Interviewer: The target is an alpha/beta hydrolase family protein from Actinomycetes, possibly just one domain of it.

Target sequence: MGAPATEWFVSTFFREVHTYLRGYDGSARFRVRARIAEAVAARRPDIVMAHSLGSVATYEALWAYPHLKVDLLITLGSPLALPHAVFDRLEPAPVNGRGRRPPGVKQWVNLADPGDLVAIPPGGVEATFDGVDTDRSGSVAIHTFDFHLVANYLASPRVADLLGPGLA

Starting nanobody, numbered sequentially: QVQLQESGGGLVQPGGSLRLSCTASESLFRISIIGWYRQISGKERELVARIYGGIDKTDYSDSVKGRFTITRDNTKNTVYLQMNSLKRGDTAVYYCNAEKQKGYKWEEIWGQGTQVTVSS

The two are predicted to dock like this:
Amino acid sequence: MGAPATEWFVSTFFREVHTYLRGYDGSARFRVRARIAEAVAARRPDIVMAHSLGSVATYEALWAYPHLKVDLLITLGSPLALPHAVFDRLEPAPVNGRGRRPPGVKQWVNLADPGDLVAIPPGGVEATFDGVDTDRSGSVAIHTFDFHLVANYLASPRVADLLGPGLA
Amino acid sequence: QVQLQESGGGLVQPGGSLRLSCTASESLFRISIIGWYRQISGKERELVARIYGGIDKTDYSDSVKGRFTITRDNTKNTVYLQMNSLKRGDTAVYYCNAEKQKGYKWEEIWGQGTQVTVSS
Repeated sequence: MGAPATEWFVSTFFREVHTYLRGYDGSARFRVRARIAEAVAARRPDIVMAHSLGSVATYEALWAYPHLKVDLLITLGSPLALPHAVFDRLEPAPVNGRGRRPPGVKQWVNLADPGDLVAIPPGGVEATFDGVDTDRSGSVAIHTFDFHLVANYLASPRVADLLGPGLA
Repeated sequence: QVQLQESGGGLVQPGGSLRLSCTASESLFRISIIGWYRQISGKERELVARIYGGIDKTDYSDSVKGRFTITRDNTKNTVYLQMNSLKRGDTAVYYCNAEKQKGYKWEEIWGQGTQVTVSS
């Protein structure tokens, strides 16, 4: 039956970006990936929304477990393109300055407010990762003091449009 | 390089049971998929069962479903294949297989194989 699209949200749910990427002894980083992969495997969501550091962990999880399928990945306020601190430390490593959409993800849309100091450089994800939907990605206006707060992204018209009409 | 060590094969009567073990040289959390294939004499290798490394997601071939169970112990980096209600048709060399990410591609690693013989 044509049930409503299922969705699963991944926000900033681990401490600091530095702690995740350092992955002391390598175990914490890989366990986080496994937990995300397990949730995707169990819930079988059509849509995964991943905010802030959650977008980094989700990106890496979907690469590490390529048999998991997600119809739409939405990254919100994502530091994925942040030079040195994130981009150059990703697993898998970018090749020739370019990242790549995980193989199990059909469509990837990236949204960020231009004032979101985590999501820098502006437009960086769609500019430096292959397979990002450039027509639907871009700036979203969050007209409050909290440019990075996930609730403000979820209230935005761009996110509502991606979720509301039924994704096909 | 990930290495896989298999054990547990042998001779068993029809209806009997065996448990195969496959130990990886690194954490199962770093391995995308690990499991078992078998090669029946004169045939191509076929999937028996696999589990995502470090998570509870499993696939079984139809021919073993309900009789074989794959499990894992993340602390020992080991995957087990419990084979029950064995039939003569299960006679094969059983290979442990893992897939691990290498850049934007996945590296496939095979064990040496262990013989399972079901005979009366």

Designer: Every structure and binding effect here is computed rather than measured.

Interviewer: Take p.Phe29Val. This CDR1 phenylalanine rests against target Phe30, Arg31 and Ala34. How does valine fare?

Designer: Predicted binding is weaker than the start's. Val29 makes no lasting contact, and binder Gly53 and Tyr104 lose hydrogen bonds to the target. Valine is probably too short to reach the helix.

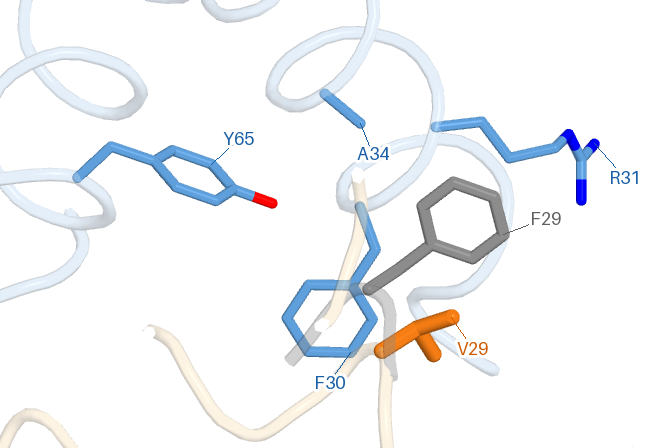
The p.Phe29Val swap near target Phe30, Arg31 and Ala34, with the old side chain gray, the new one orange and target residues blue. Throughout, dashed lines are the polar contacts of just the one model drawn; the text goes by what most predictions agree on, which may be fewer bonds.

Interviewer: What about p.Ser32Leu, where the CDR1 serine hydrogen-bonds to the backbone of target Ala64?

Designer: It scores far below the incumbent, and the complex cannot be modelled reliably. Leucine may be too bulky so close to the target's backbone.

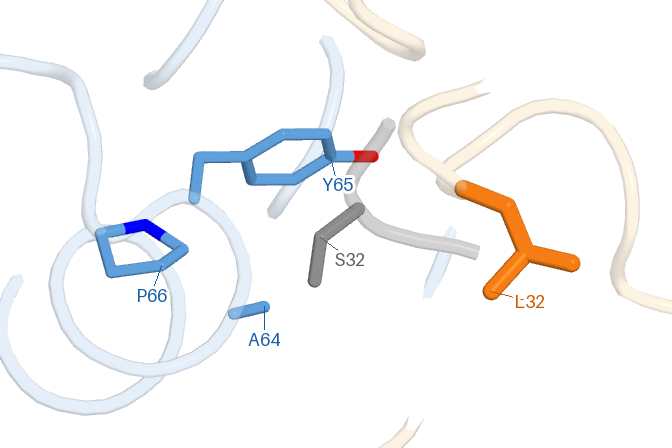
The p.Ser32Leu swap, overlaid on the incumbent's pose, near target Ala64, Tyr65 and Pro66.

Interviewer: Consider p.Phe29Asp + p.Gly53Leu + p.Lys57Arg. Phe29 lies against the target's Phe30 helix. In CDR2, Gly53 makes a backbone hydrogen bond to target Tyr65, and Lys57 touches target Ala41.

Designer: Predicted binding is greatly reduced, with no trustworthy placement of the nanobody. Aspartate may suit that largely nonpolar patch poorly, and leucine may crowd the glycine's site, but the swaps can't be judged separately.

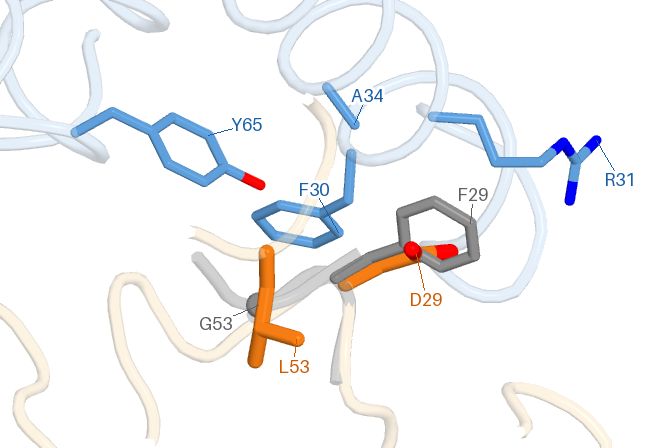
The p.Phe29Asp and p.Gly53Leu swaps, overlaid on the incumbent's pose, near target Phe30, Ala34 and Tyr65.

Interviewer: And p.Asp56Thr + p.Lys57Asp + p.Gln101Leu? Asp56 sits near the like charge of target Glu38, Lys57 meets target Ala41, and CDR3's Gln101 touches target Trp63 and Pro92.

Designer: This mutant comes out ahead in the prediction and becomes the incumbent. Thr56 nestles against Glu38, hydrogen-bonding through both backbone and side chain. Asp57 hydrogen-bonds to target His67, and Leu101 keeps the glutamine's partners. Relieving repulsion and putting a hydrophobic group against those rings could both help, though no swap is isolated.

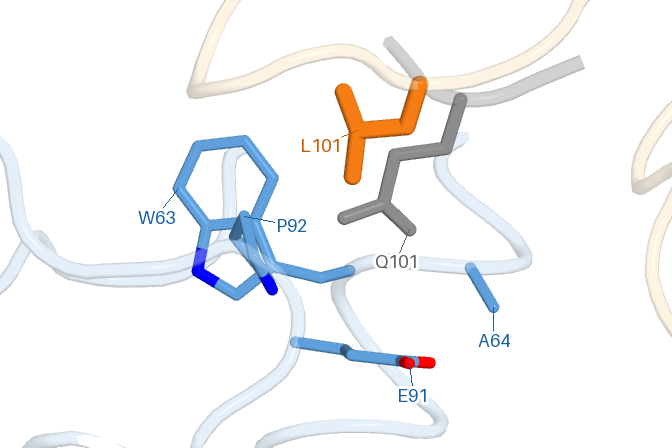
The p.Gln101Leu swap near target Trp63, Ala64, Glu91 and Pro92.

Interviewer: How about p.Ile34Met + p.Trp106Tyr? Binder Ile34 has no stable target contact, while Trp106 in CDR3 now leans on target Ala64 and Pro66.

Designer: The pair is expected to enhance affinity, so both are kept. Tyr106 touches target Trp63, Pro66 and Pro103 and hydrogen-bonds to the Trp63 backbone. A smaller ring with a hydroxyl may fit better there. Met34 stays off the target, but could contribute by shaping the nanobody.

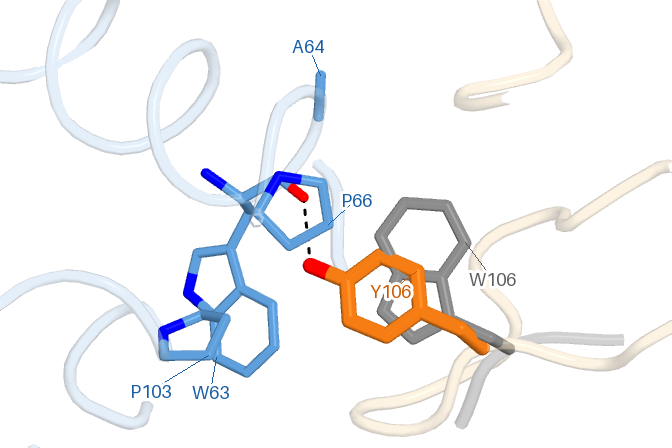
The p.Trp106Tyr swap near target Trp63, Ala64, Pro66 and Pro103.

Interviewer: Take p.Phe29Leu + p.Tyr104Glu. Phe29 now touches target Phe30. CDR3's Tyr104 lies among target Trp63, Pro92, Val95, Gly99 and Arg100, and hydrogen-bonds to the Arg98 backbone.

Designer: It comes out behind in the prediction. Leu29 still reaches Phe30. Glu104 forms a salt bridge with Arg100 but loses the Gly99 contact and the Arg98 bond. The charge pair may not repay losing a ring in this pocket, although the leucine could share the cost.

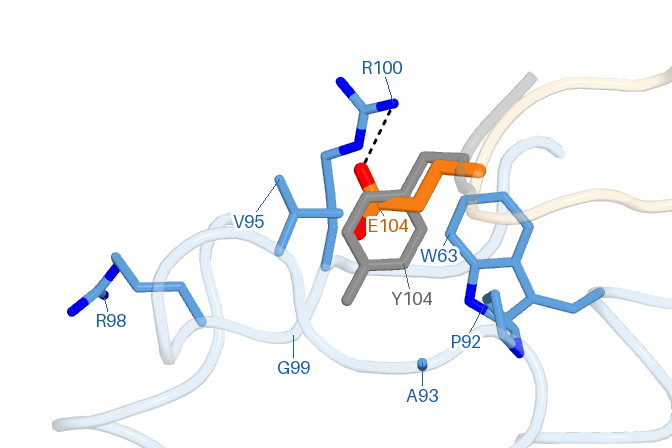
The p.Tyr104Glu swap near target Trp63, Pro92, Val95, Arg98 and Arg100.

Interviewer: What of p.Ile55Leu + p.Tyr104Asn + p.Tyr106Phe? CDR2's Ile55 sits against target Ala34, Ala37, Glu38 and Tyr65. Both tyrosines touch target Trp63 and bond to the target's backbone.

Designer: Predicted binding is much weaker, and no dependable arrangement emerges. Asparagine offers little surface to fill the pocket, and phenylalanine has no hydroxyl, so CDR3 may lose its hold. The leucine's share can't be separated here.

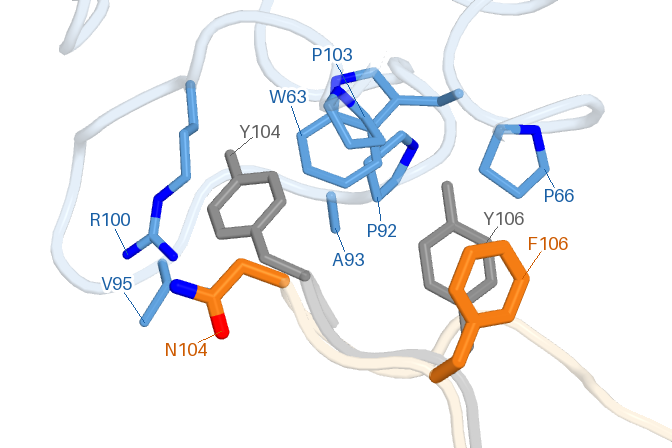
The p.Tyr104Asn and p.Tyr106Phe swaps, overlaid on the incumbent's pose, near target Trp63, Pro66, Pro92 and Arg100.

Interviewer: And p.Tyr104Lys + p.Tyr106Arg? The old rings contact the target's Pro92 to Arg100 loop and its Pro66 and Pro103, respectively.

Designer: That scores far below the incumbent, with the binding position left uncertain. Flexible, positive side chains probably replace the rings poorly, especially near target Arg98 and Arg100.

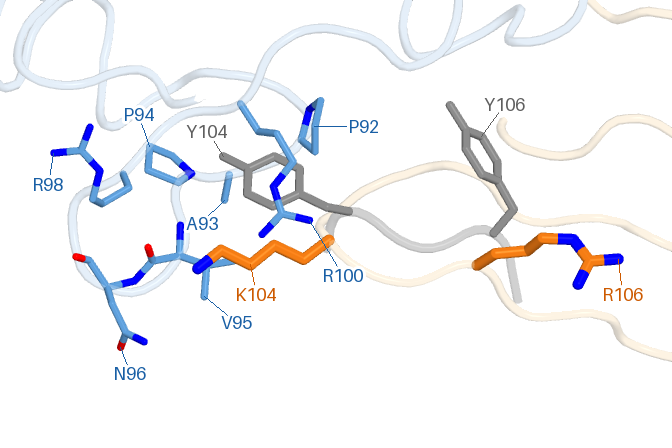
The p.Tyr104Lys and p.Tyr106Arg swaps, overlaid on the incumbent's pose, near target Pro92, Val95, Arg98 and Arg100.

Interviewer: What happens with p.Tyr52Thr? This CDR2 tyrosine lies against target Tyr65 and His67.

Designer: It is expected to reduce affinity sharply. Thr52 still touches both, but binder Ile55 loses Tyr65, and Thr56 loses its close fit and backbone bond with target Glu38. The large ring seems to hold its CDR2 neighbours in position.

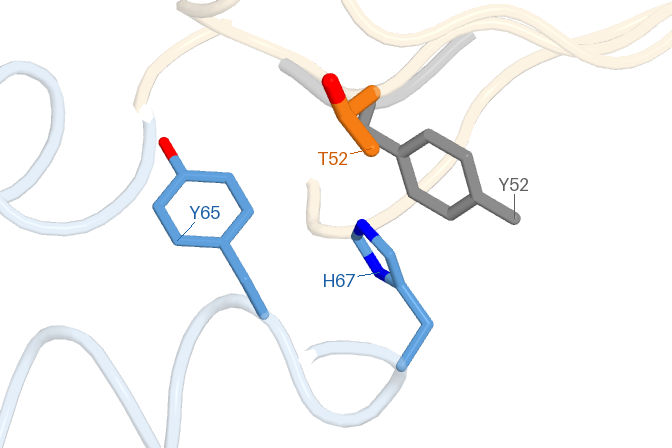
The p.Tyr52Thr swap near target Tyr65 and His67.

Interviewer: Consider p.Ser32Pro, at the serine that hydrogen-bonds to target Ala64's backbone.

Designer: Predicted binding is improved, making this the incumbent. Pro32 gives up that bond and rests against target Tyr65. Binder Phe29 gains target Ser27 and Ile33 gains target Pro66, while binder Arg30 leaves target Phe30. Compact proline may fit where leucine could not, and stiffen CDR1 in a useful shape.

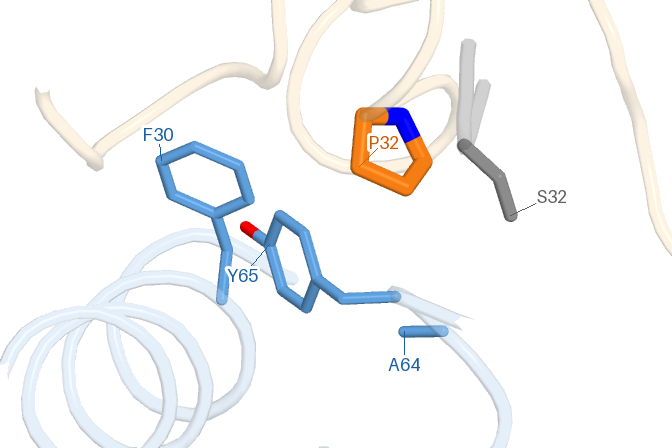
The p.Ser32Pro swap near target Phe30, Ala64 and Tyr65.

Interviewer: How does p.Gly53Glu + p.Tyr104Phe do? Gly53 bonds through its backbone to target Tyr65, and Tyr104 fills its pocket, bonded to target Arg98.

Designer: It scores below the incumbent. Glu53 keeps the bond and reaches target Phe30. Phe104 keeps the pocket contacts but loses the Arg98 bond. Binder Pro32 also slips off Tyr65, and Tyr106 no longer rests against target Trp63. The added side chain may disturb CDR1, or the missing hydroxyl may matter.

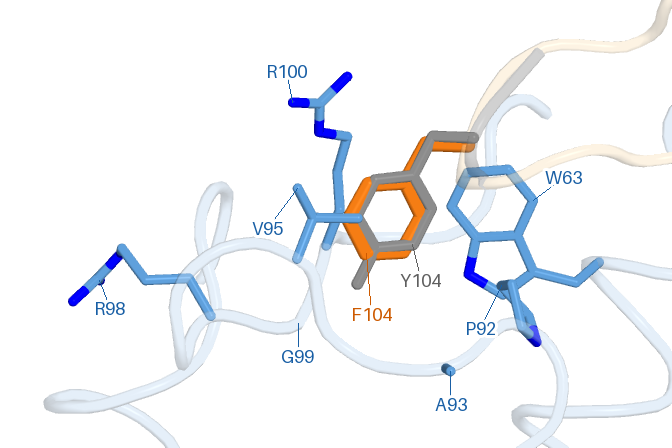
The p.Tyr104Phe swap near target Trp63, Pro92, Val95, Arg98 and Arg100.

Interviewer: Take p.Phe29Gly + p.Tyr52Gln + p.Gly53Arg. Phe29 now touches target Gly26, Ser27 and Phe30, Tyr52 meets target Tyr65 and His67, and Gly53 bonds to Tyr65.

Designer: Predicted binding is reduced. Gly29 has no lasting contact, and Gln52 keeps only Tyr65. Arg53 retains the backbone bond and reaches Phe30. Binder Arg50 picks up His67 as Asp57 lets go, and Pro32 again loses Tyr65. The new contacts probably can't make up for removing the aromatic rings.

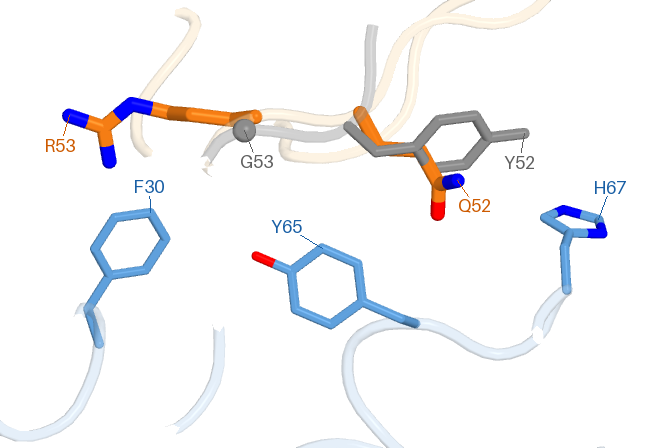
The p.Gly53Arg and p.Tyr52Gln swaps near target Phe30, Tyr65 and His67.

Interviewer: What about p.Leu28Tyr + p.Phe29Arg + p.Tyr104Phe? CDR1's Leu28 only grazes target Phe30, Phe29 covers target Gly26, Ser27 and Phe30, and Tyr104 sits in its pocket with the Arg98 bond.

Designer: Predicted binding is essentially unchanged, so the incumbent stays. Tyr28 settles against Phe30, Arg29 reaches Ser27 and Phe30, and binder Asp57 gains a salt bridge with target Arg44. Phe104 occupies the pocket without the bond. The ring at 104 may matter more than its hydroxyl, though gains elsewhere could mask a loss.

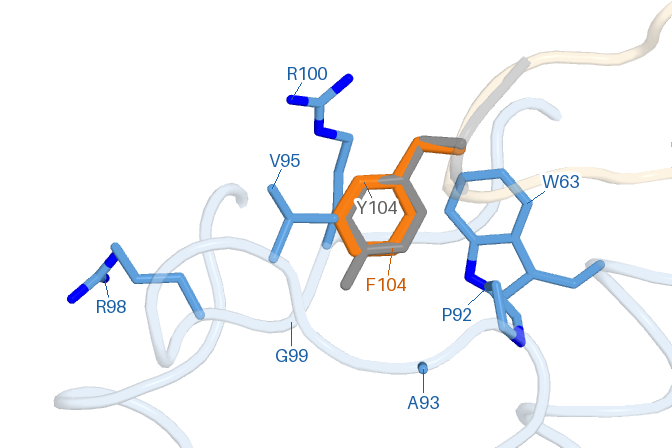
The p.Tyr104Phe swap near target Trp63, Pro92, Val95, Arg98 and Arg100.

Interviewer: And p.Glu99Gln, at a CDR3 position with no regular target contact?

Designer: It scores about level with the incumbent and isn't kept. Gln99 doesn't engage the target either, so this charge appears to matter little.

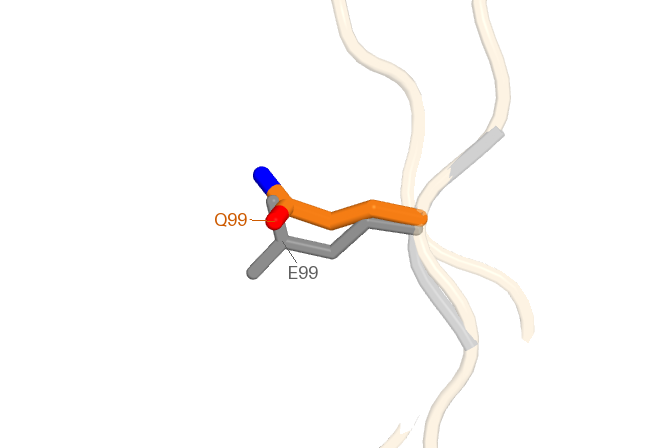
The p.Glu99Gln swap, with no target residue close enough to draw.

Interviewer: Consider p.Ile55Leu + p.Asp57Tyr. Ile55 touches target Ala34, Ala37, Glu38 and Tyr65, and Asp57 hydrogen-bonds to target His67.

Designer: The prediction is about even, and the incumbent stands. Leu55 keeps the same partners. Tyr57 bonds to His67 and touches target Ala41, while binder Arg30 gains a salt bridge with target Glu91. The extra contacts bring no evident gain. Leucine looks tolerable, which points to the CDR3 swaps in the earlier mutant containing it.

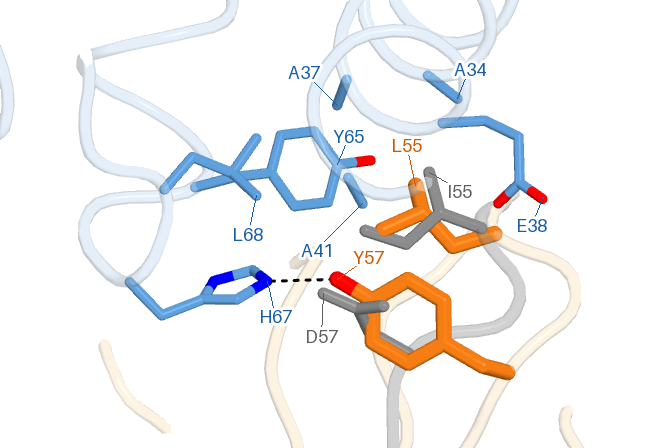
The p.Ile55Leu and p.Asp57Tyr swaps near target Ala34, Ala37, Glu38, Ala41, Tyr65 and His67.

Interviewer: How about p.Tyr52Trp + p.Leu101Ile + p.Tyr106Asp? Tyr52 meets target Tyr65 and His67, Leu101 meets target Trp63 and Pro92, and Tyr106 touches target Pro66 and Pro103 while bonding to Trp63.

Designer: It comes out far behind in the prediction, without a credible bound structure. Aspartate among nonpolar rings is a plausible cause, but tryptophan's bulk or isoleucine's branching could also interfere.

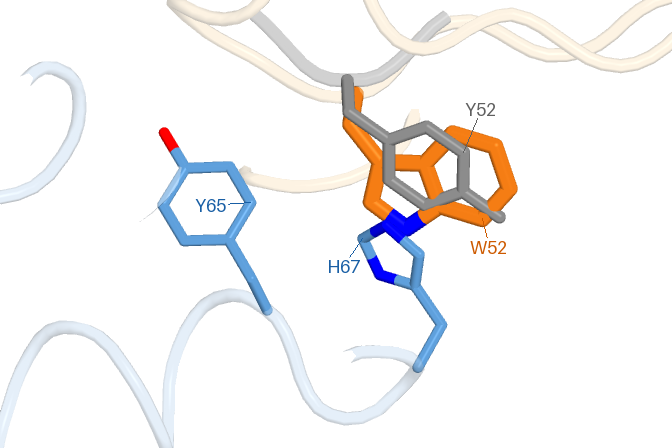
The p.Tyr52Trp swap, overlaid on the incumbent's pose, near target Tyr65 and His67.

Interviewer: And p.Glu108Gln? That CDR3 glutamate has no persistent contact with the target.

Designer: Predicted binding stays about the same, so the swap isn't adopted. Gln108 also remains off the target. Binder Pro32 picks up target Ala64, to no apparent effect.

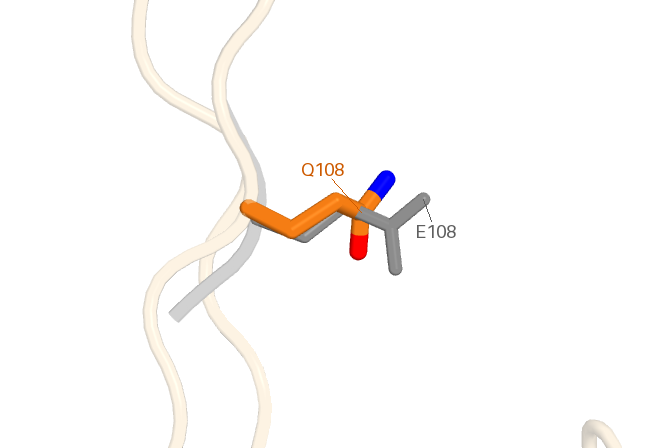
The p.Glu108Gln swap, with no target residue close enough to draw.

Interviewer: Which design is best overall?

Designer: The one carrying p.Ser32Pro + p.Ile34Met + p.Asp56Thr + p.Lys57Asp + p.Gln101Leu + p.Trp106Tyr. Its predicted binding is far stronger than the start's, and its interface is modelled with confidence.

Its sequence is: QVQLQESGGGLVQPGGSLRLSCTASESLFRIPIMGWYRQISGKERELVARIYGGITDTDYSDSVKGRFTITRDNTKNTVYLQMNSLKRGDTAVYYCNAEKLKGYKYEEIWGQGTQVTVSS

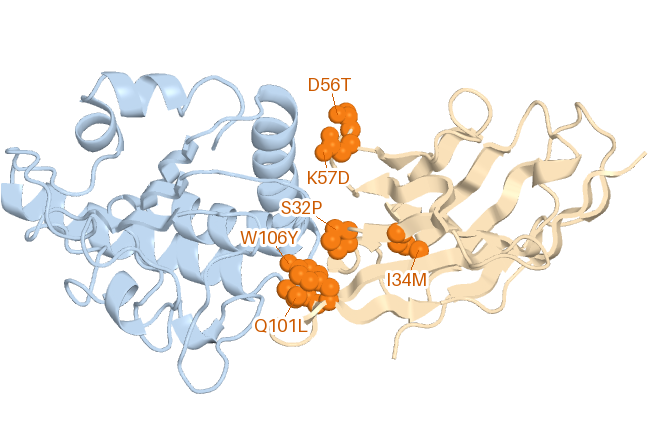
The whole final complex, with the target pale blue, the binder pale orange and side chains that differ from the start as orange spheres.

Interviewer: So what does this target want from a binder?

Designer: In CDR3, the predictions favor nonpolar surface around target Trp63 and the nearby prolines: leucine at 101, an aromatic ring at 104, and tyrosine at 106, which also bonds to the target's backbone.

In CDR2, they favor tyrosine at 52 against target Tyr65 and His67, glycine at 53, and isoleucine or leucine at 55 against the helix. Neutral threonine suits 56, beside target Glu38, and 57 takes aspartate or tyrosine to bond with His67. In CDR1, they favor proline at 32 and a side chain at 29 long enough to reach target Phe30.

They argue against leucine at 32 and against shrinking 29 or 52. Mutants with a side chain at 53, or a charge at 104 or 106, all score lower, though each carries several swaps. Neutralizing binder Glu99 or Glu108 brings no predicted gain.